Designing a nanobody against a nucleotide kinase

An arginine stands on a helix of the target, a nucleotide kinase, with small hydrophobic residues beside it. The starting nanobody covers this patch.

Target: MNALDTQVGGSHYKNMRFQPIELISLLGLDFFQGNVVKYVSRHHEKGGREDLDKARHYCQLAMSYGYGRERLPTKAQTARIAVFVSMNSLPAYTAKRFSRLISEGLMCRNWDLAMEIIDEITQGYDAQACSTDN

Starting nanobody: QVQLQESGGGLVQPGGSLRLSCAASGSLFDIVGIGWYRQDPGKGRELVALIFEDDSKLYAGSVKGRFTISRDNAKNTVYLEMSSLKPEDTAVYYCNAIQYDPDYDVYEFWGQGTQVTVSS

Co-folded model of the target and the binder:
């Protein structure tokens, strides 16, 4: 008996959202790249700016301790990134930058660009803070 | 741009089978995945199955082993073979196509939906 229907009506266990770990595995991302994906993909639902700060910090750690070869996503990998942003309903501003972050930042090992893109996503919170609405 | 037309829904008894079809037309360049979502009354749409352009597939856990997604590229059609149907499979089933352009924009296209009702 491997099907558990104890939570009727819930979508969490019956409907597969494309999980960050699944994307990380399919793209062959290392520890640093994977943590960047994890935190950027969830910030809008959980940690907000703090998650983006953690993601940025992992980029800095990768500059000091990371090793590997730059690469571009294959067509198949690009398709999986697109499906991930769709299935997880990432806000449009984040979704476009998340896709660029993985493809041109993380996989190319361009950590300066990766941090720049994360800073762009963070600016969404700064724009809110500049509003006249308290 | 991309049009999706579903067919094959209907009323079926528990344990029965149905085959849904999704015919795609229009600008099909850069379609990276086509799949099926379903919507229970009062809830959001949830993934059922997805087929990528490289023929790899994803299934929701609740349908794994009972549903099979496939495609016929000559007809630009994606199929969902549903077997061992249960009352909880009752929903509107929507075809969804995902298009990805080089500027990292993701576009989604939806069909009108087809009703599947599993009732004794």

Numbering is sequential along each chain, rather than following an antibody scheme. The target's arginine is R80, met by the binder's F52, D54 and S56 in CDR2, while CDR3 reaches from the target's A82 to E104. Every structure and outcome here is a computer model's view, with nothing measured in a lab. Each mutant carries substitutions in the binder and is compared with the baseline, the best design so far, replacing it only if predicted binding improves.

1. What does F52->Y do in CDR2? Prediction: binding is improved, and this mutant becomes the baseline. Both rings lie against the target's A79, R80 and V83, but with tyrosine the pose shifts. The binder's Y37, Y100 and V106 gain contacts with the target's K14, S99 and V8, respectively. The benefit may come from this repositioning.

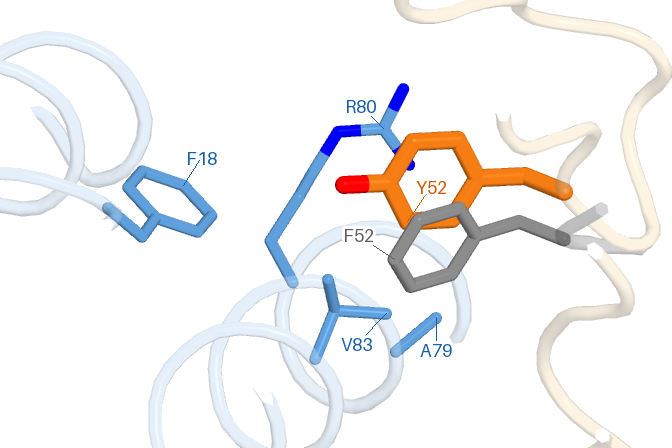
F52->Y beside the target's A79, R80 and V83, with the old side chain gray, the new one orange and target residues blue. The close-ups each come from a single predicted structure, whose polar contacts are dashed; the text goes by what most predictions agree on, which may be fewer bonds.

2. How does Y52->F/D54->R fare? Prediction: binding is greatly reduced, and the model cannot place the binder reliably. D54 formed a salt bridge with the target's R80, where arginine would set two positive charges together. Phenylalanine docked in the starting design, so charge reversal is the likelier cause, though it is not tested alone.

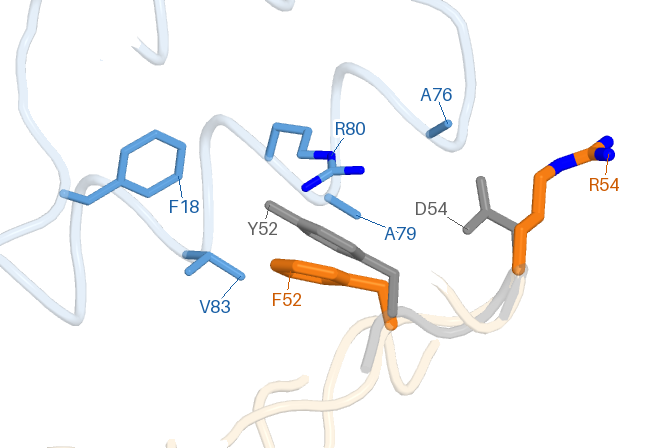
Y52->F/D54->R near the target's A76, A79, R80 and V83.

3. What about Y52->D? Prediction: binding is sharply reduced, with no dependable docking. Aspartate might seem a partner for the target's R80, but the ring also covered A79 and V83. A short, charged side chain probably cannot replace that hydrophobic surface.

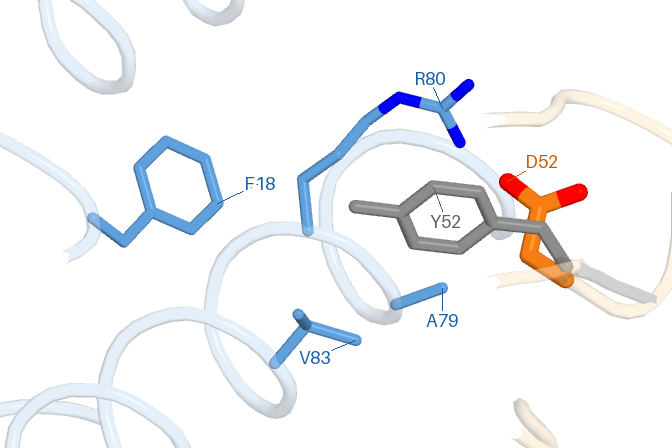
Y52->D laid onto the earlier pose, by the target's A79, R80 and V83.

4. What follows from I98->T in CDR3? Prediction: the mutant shows reduced binding. Isoleucine touched the target's A82, V83 and S86, whereas threonine reaches only A82. Binder residues 106 to 108 also lose contacts with the target's T6, Q7 and V8. Threonine is probably too polar for this spot.

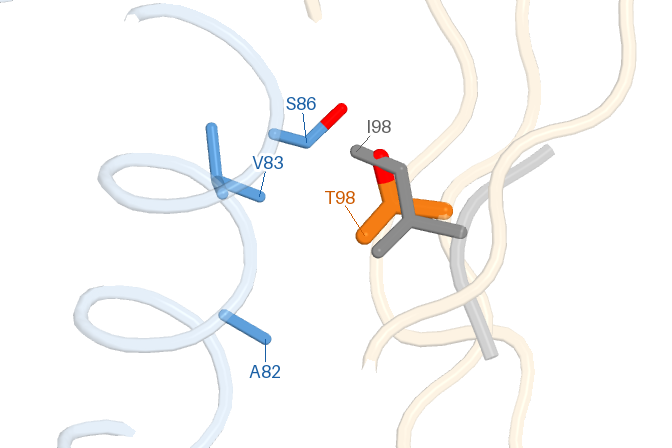
I98->T with the target's A82, V83 and S86.

5. How does CDR3 respond to I98->W/Y104->S/Y107->H? Prediction: binding is heavily reduced, and no trustworthy pose emerges. Y104 lay along the target's S99, R100, S103 and E104, hydrogen bonding to E104, while Y107 touched T6 and Q7. Serine gives up a broad surface and tryptophan may crowd position 98, but the three effects cannot be separated.

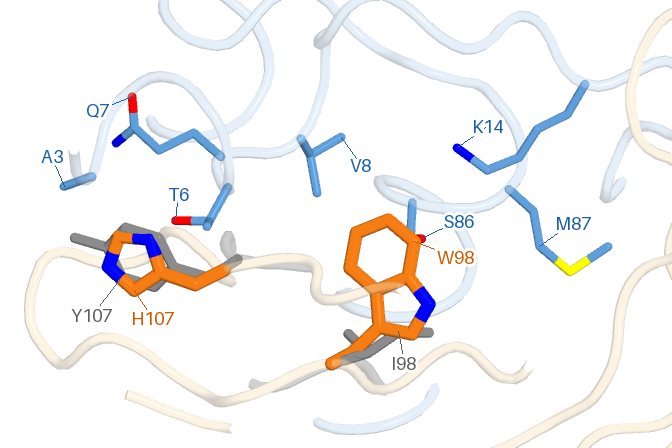
I98->W and Y107->H laid onto the earlier pose, near the target's T6, Q7, S86 and M87.

6. Does E53->D matter in CDR2? Prediction: binding is essentially unchanged. The shorter acid loses the salt bridge to the target's K75 and only grazes K75 and A79. The CDR3 contacts with the target's T6, Q7 and V8 disappear too, suggesting that neither they nor the bridge contribute much.

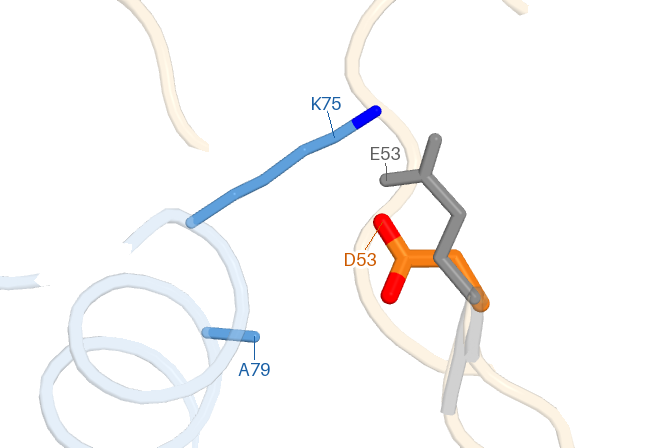
E53->D beside the target's K75 and A79.

7. What happens with V106->Y in CDR3? Prediction: binding is reduced. Valine nestled against the target's V8, A82 and V85, with a backbone hydrogen bond to V8. Tyrosine keeps only A82, and the binder's I98 loses its own contact there. The ring seems too bulky for this space.

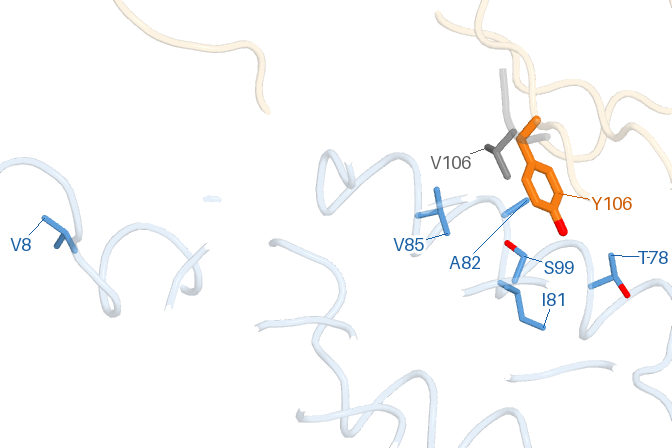
V106->Y among the target's V8, A82 and V85.

8. And Y107->W, next door? Prediction: the swap leaves binding about the same. Tyrosine rested against the target's T6 and Q7, while tryptophan finds no lasting partner. The backbone hydrogen bond from the binder's E108 to T6 also goes. Again, the target's N-terminal stretch appears to count for little.

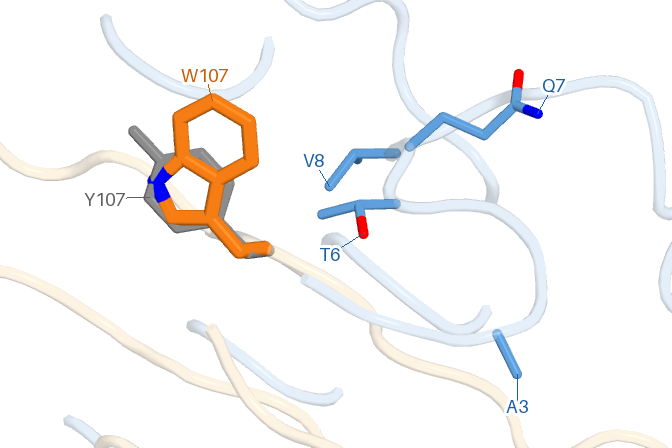
Y107->W near the target's T6, Q7 and V8.

9. What comes of S56->T/Y104->D? Prediction: binding is strongly reduced, and the pose becomes uncertain. In CDR2, threonine retains a hydroxyl like the one S56 bonded to the target's R80. In CDR3, aspartate removes the ring and puts a negative charge near the target's E104. That looks more damaging, although neither substitution is isolated.

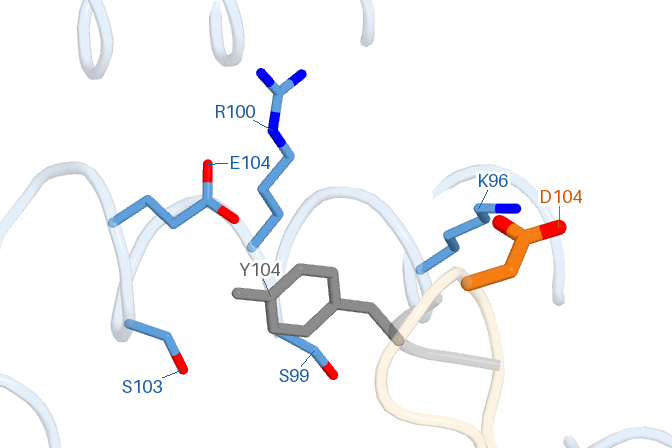
Y104->D laid onto the earlier pose, by the target's S99, R100, S103 and E104.

10. What is the effect of G33->A in CDR1? Prediction: improved binding makes this the new baseline. Glycine had no consistent target contact, and alanine just brushes the target's V83. So light a touch hardly explains the gain; the methyl group may fill a small gap or steady the backbone.

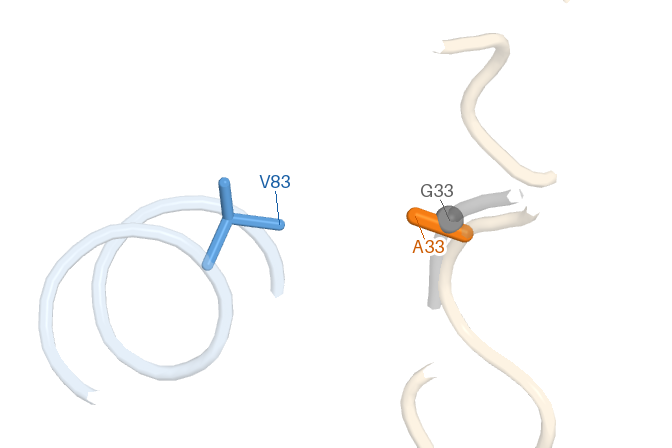
G33->A beside the target's V83.

11. Where does Y52->F/E53->T/D103->S lead? Prediction: it leads to reduced binding. F52 keeps the ring's contacts, but T53 loses the salt bridge to the target's K75. In CDR3, D103 made a hydrogen bond to the target's K96 involving the backbone, and serine only skims that residue. Undoing the first mutant's substitution may contribute, as may removing two acids near lysines.

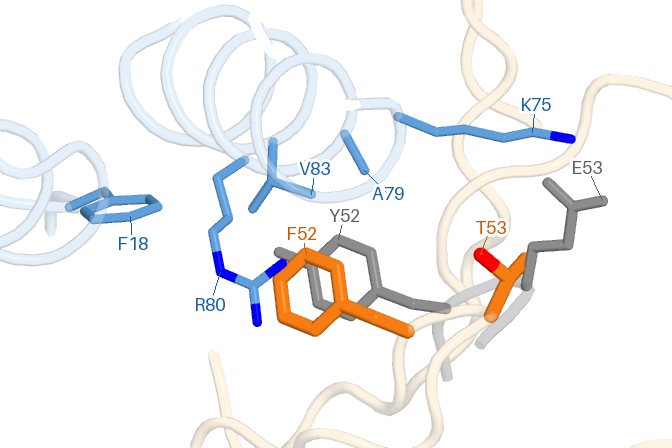
Y52->F and E53->T with the target's K75, A79, R80 and V83.

12. What does E108->D do in CDR3? Prediction: binding is practically unchanged, so the baseline keeps glutamate. Both acids hydrogen bond to the target's S86, which apparently accepts either length.

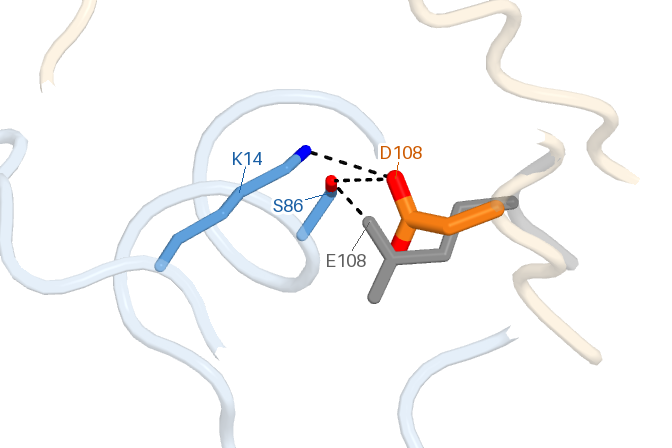
E108->D near the target's K14 and S86, with the old binder laid onto the new pose.

13. How does L58->R/Y100->G/E108->D compare? Prediction: binding is improved, and all three substitutions enter the baseline. In CDR2, L58 had no regular partner. Arginine lies against the target's F18 and M87, hydrogen bonds to the R17 backbone and forms a salt bridge with E22, using both its hydrocarbon stem and charged tip. In CDR3, glycine gives up Y100's contacts with the target's T78, A82 and S99, while D108 keeps the S86 bond. E108->D alone was neutral, so R58 is a plausible source of the gain, though G100 may share in it.

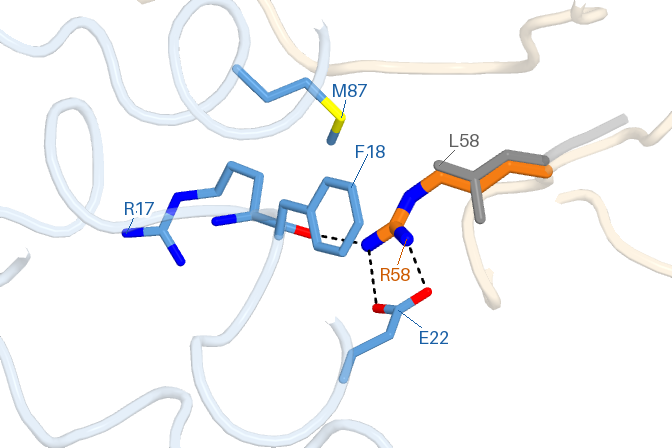
L58->R with the target's R17, F18, E22 and M87.

14. What about I98->V in CDR3? Prediction: there is no real change in binding. Isoleucine now touches the target's V83 and S86, and valine touches A82 and S86. Valine resembles threonine in shape, so the contrast with mutant 4 suggests that hydrophobicity matters here, although the baselines differ.

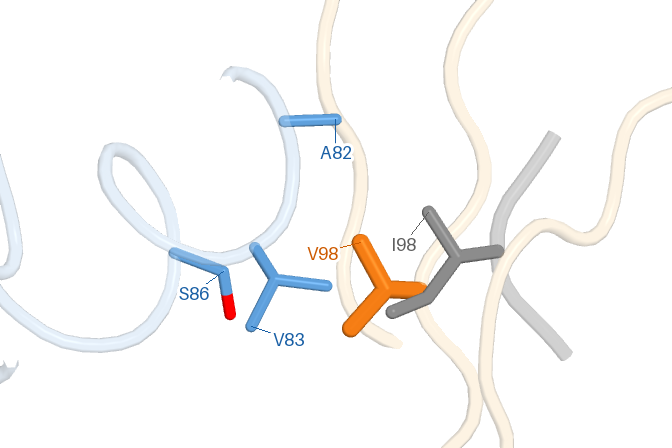
I98->V against the target's A82, V83 and S86.

15. What results from D30->Y/D105->N? Prediction: binding is improved, and both substitutions are kept. Position 30 in CDR1 has no persistent target contact before or after. In CDR3, asparagine trades D105's salt bridge with the target's K96 for a faint touch. The contacts do not explain the gain, and neither substitution can be credited alone.

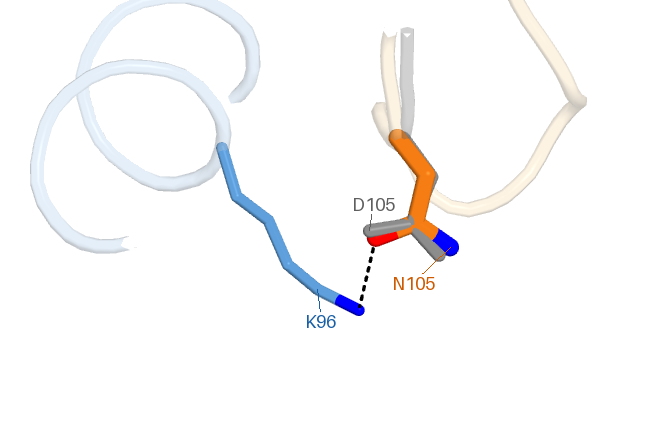
D105->N beside the target's K96.

Mutant 15 is the best design overall, carrying D30->Y/G33->A/F52->Y/L58->R/Y100->G/D105->N/E108->D. Its interface is modelled confidently, and its predicted binding is greatly improved over the start.

Final nanobody: QVQLQESGGGLVQPGGSLRLSCAASGSLFYIVAIGWYRQDPGKGRELVALIYEDDSKRYAGSVKGRFTISRDNAKNTVYLEMSSLKPEDTAVYYCNAIQGDPDYNVYDFWGQGTQVTVSS

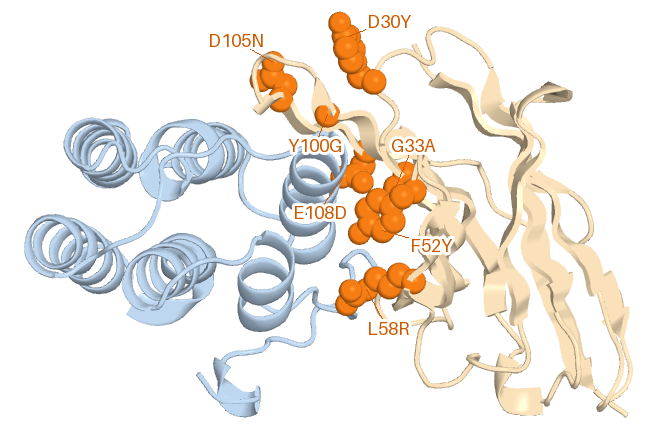
The final complex, with the target pale blue, the binder pale orange and side chains that differ from the start as orange spheres.

What does this target want? The predictions favor an aromatic ring at binder position 52, preferably tyrosine, over the target's A79, R80 and V83, with D54 and S56 meeting R80. They favor compact hydrophobic side chains along the same helix: alanine at 33, isoleucine or valine at 98, and valine at 106. Around this core, the favored design has R58 reaching the target's E22, Y104 lying along S99 to E104, and an acid at 108 bonding to S86. The salt bridges to the target's K75 and K96 appear dispensable.

The predictions argue against aspartate at binder position 52, a polar side chain at 98 and a bulky ring at 106. On the less certain evidence of combined substitutions, they also disfavor positive charge at 54 and loss of the ring at 104.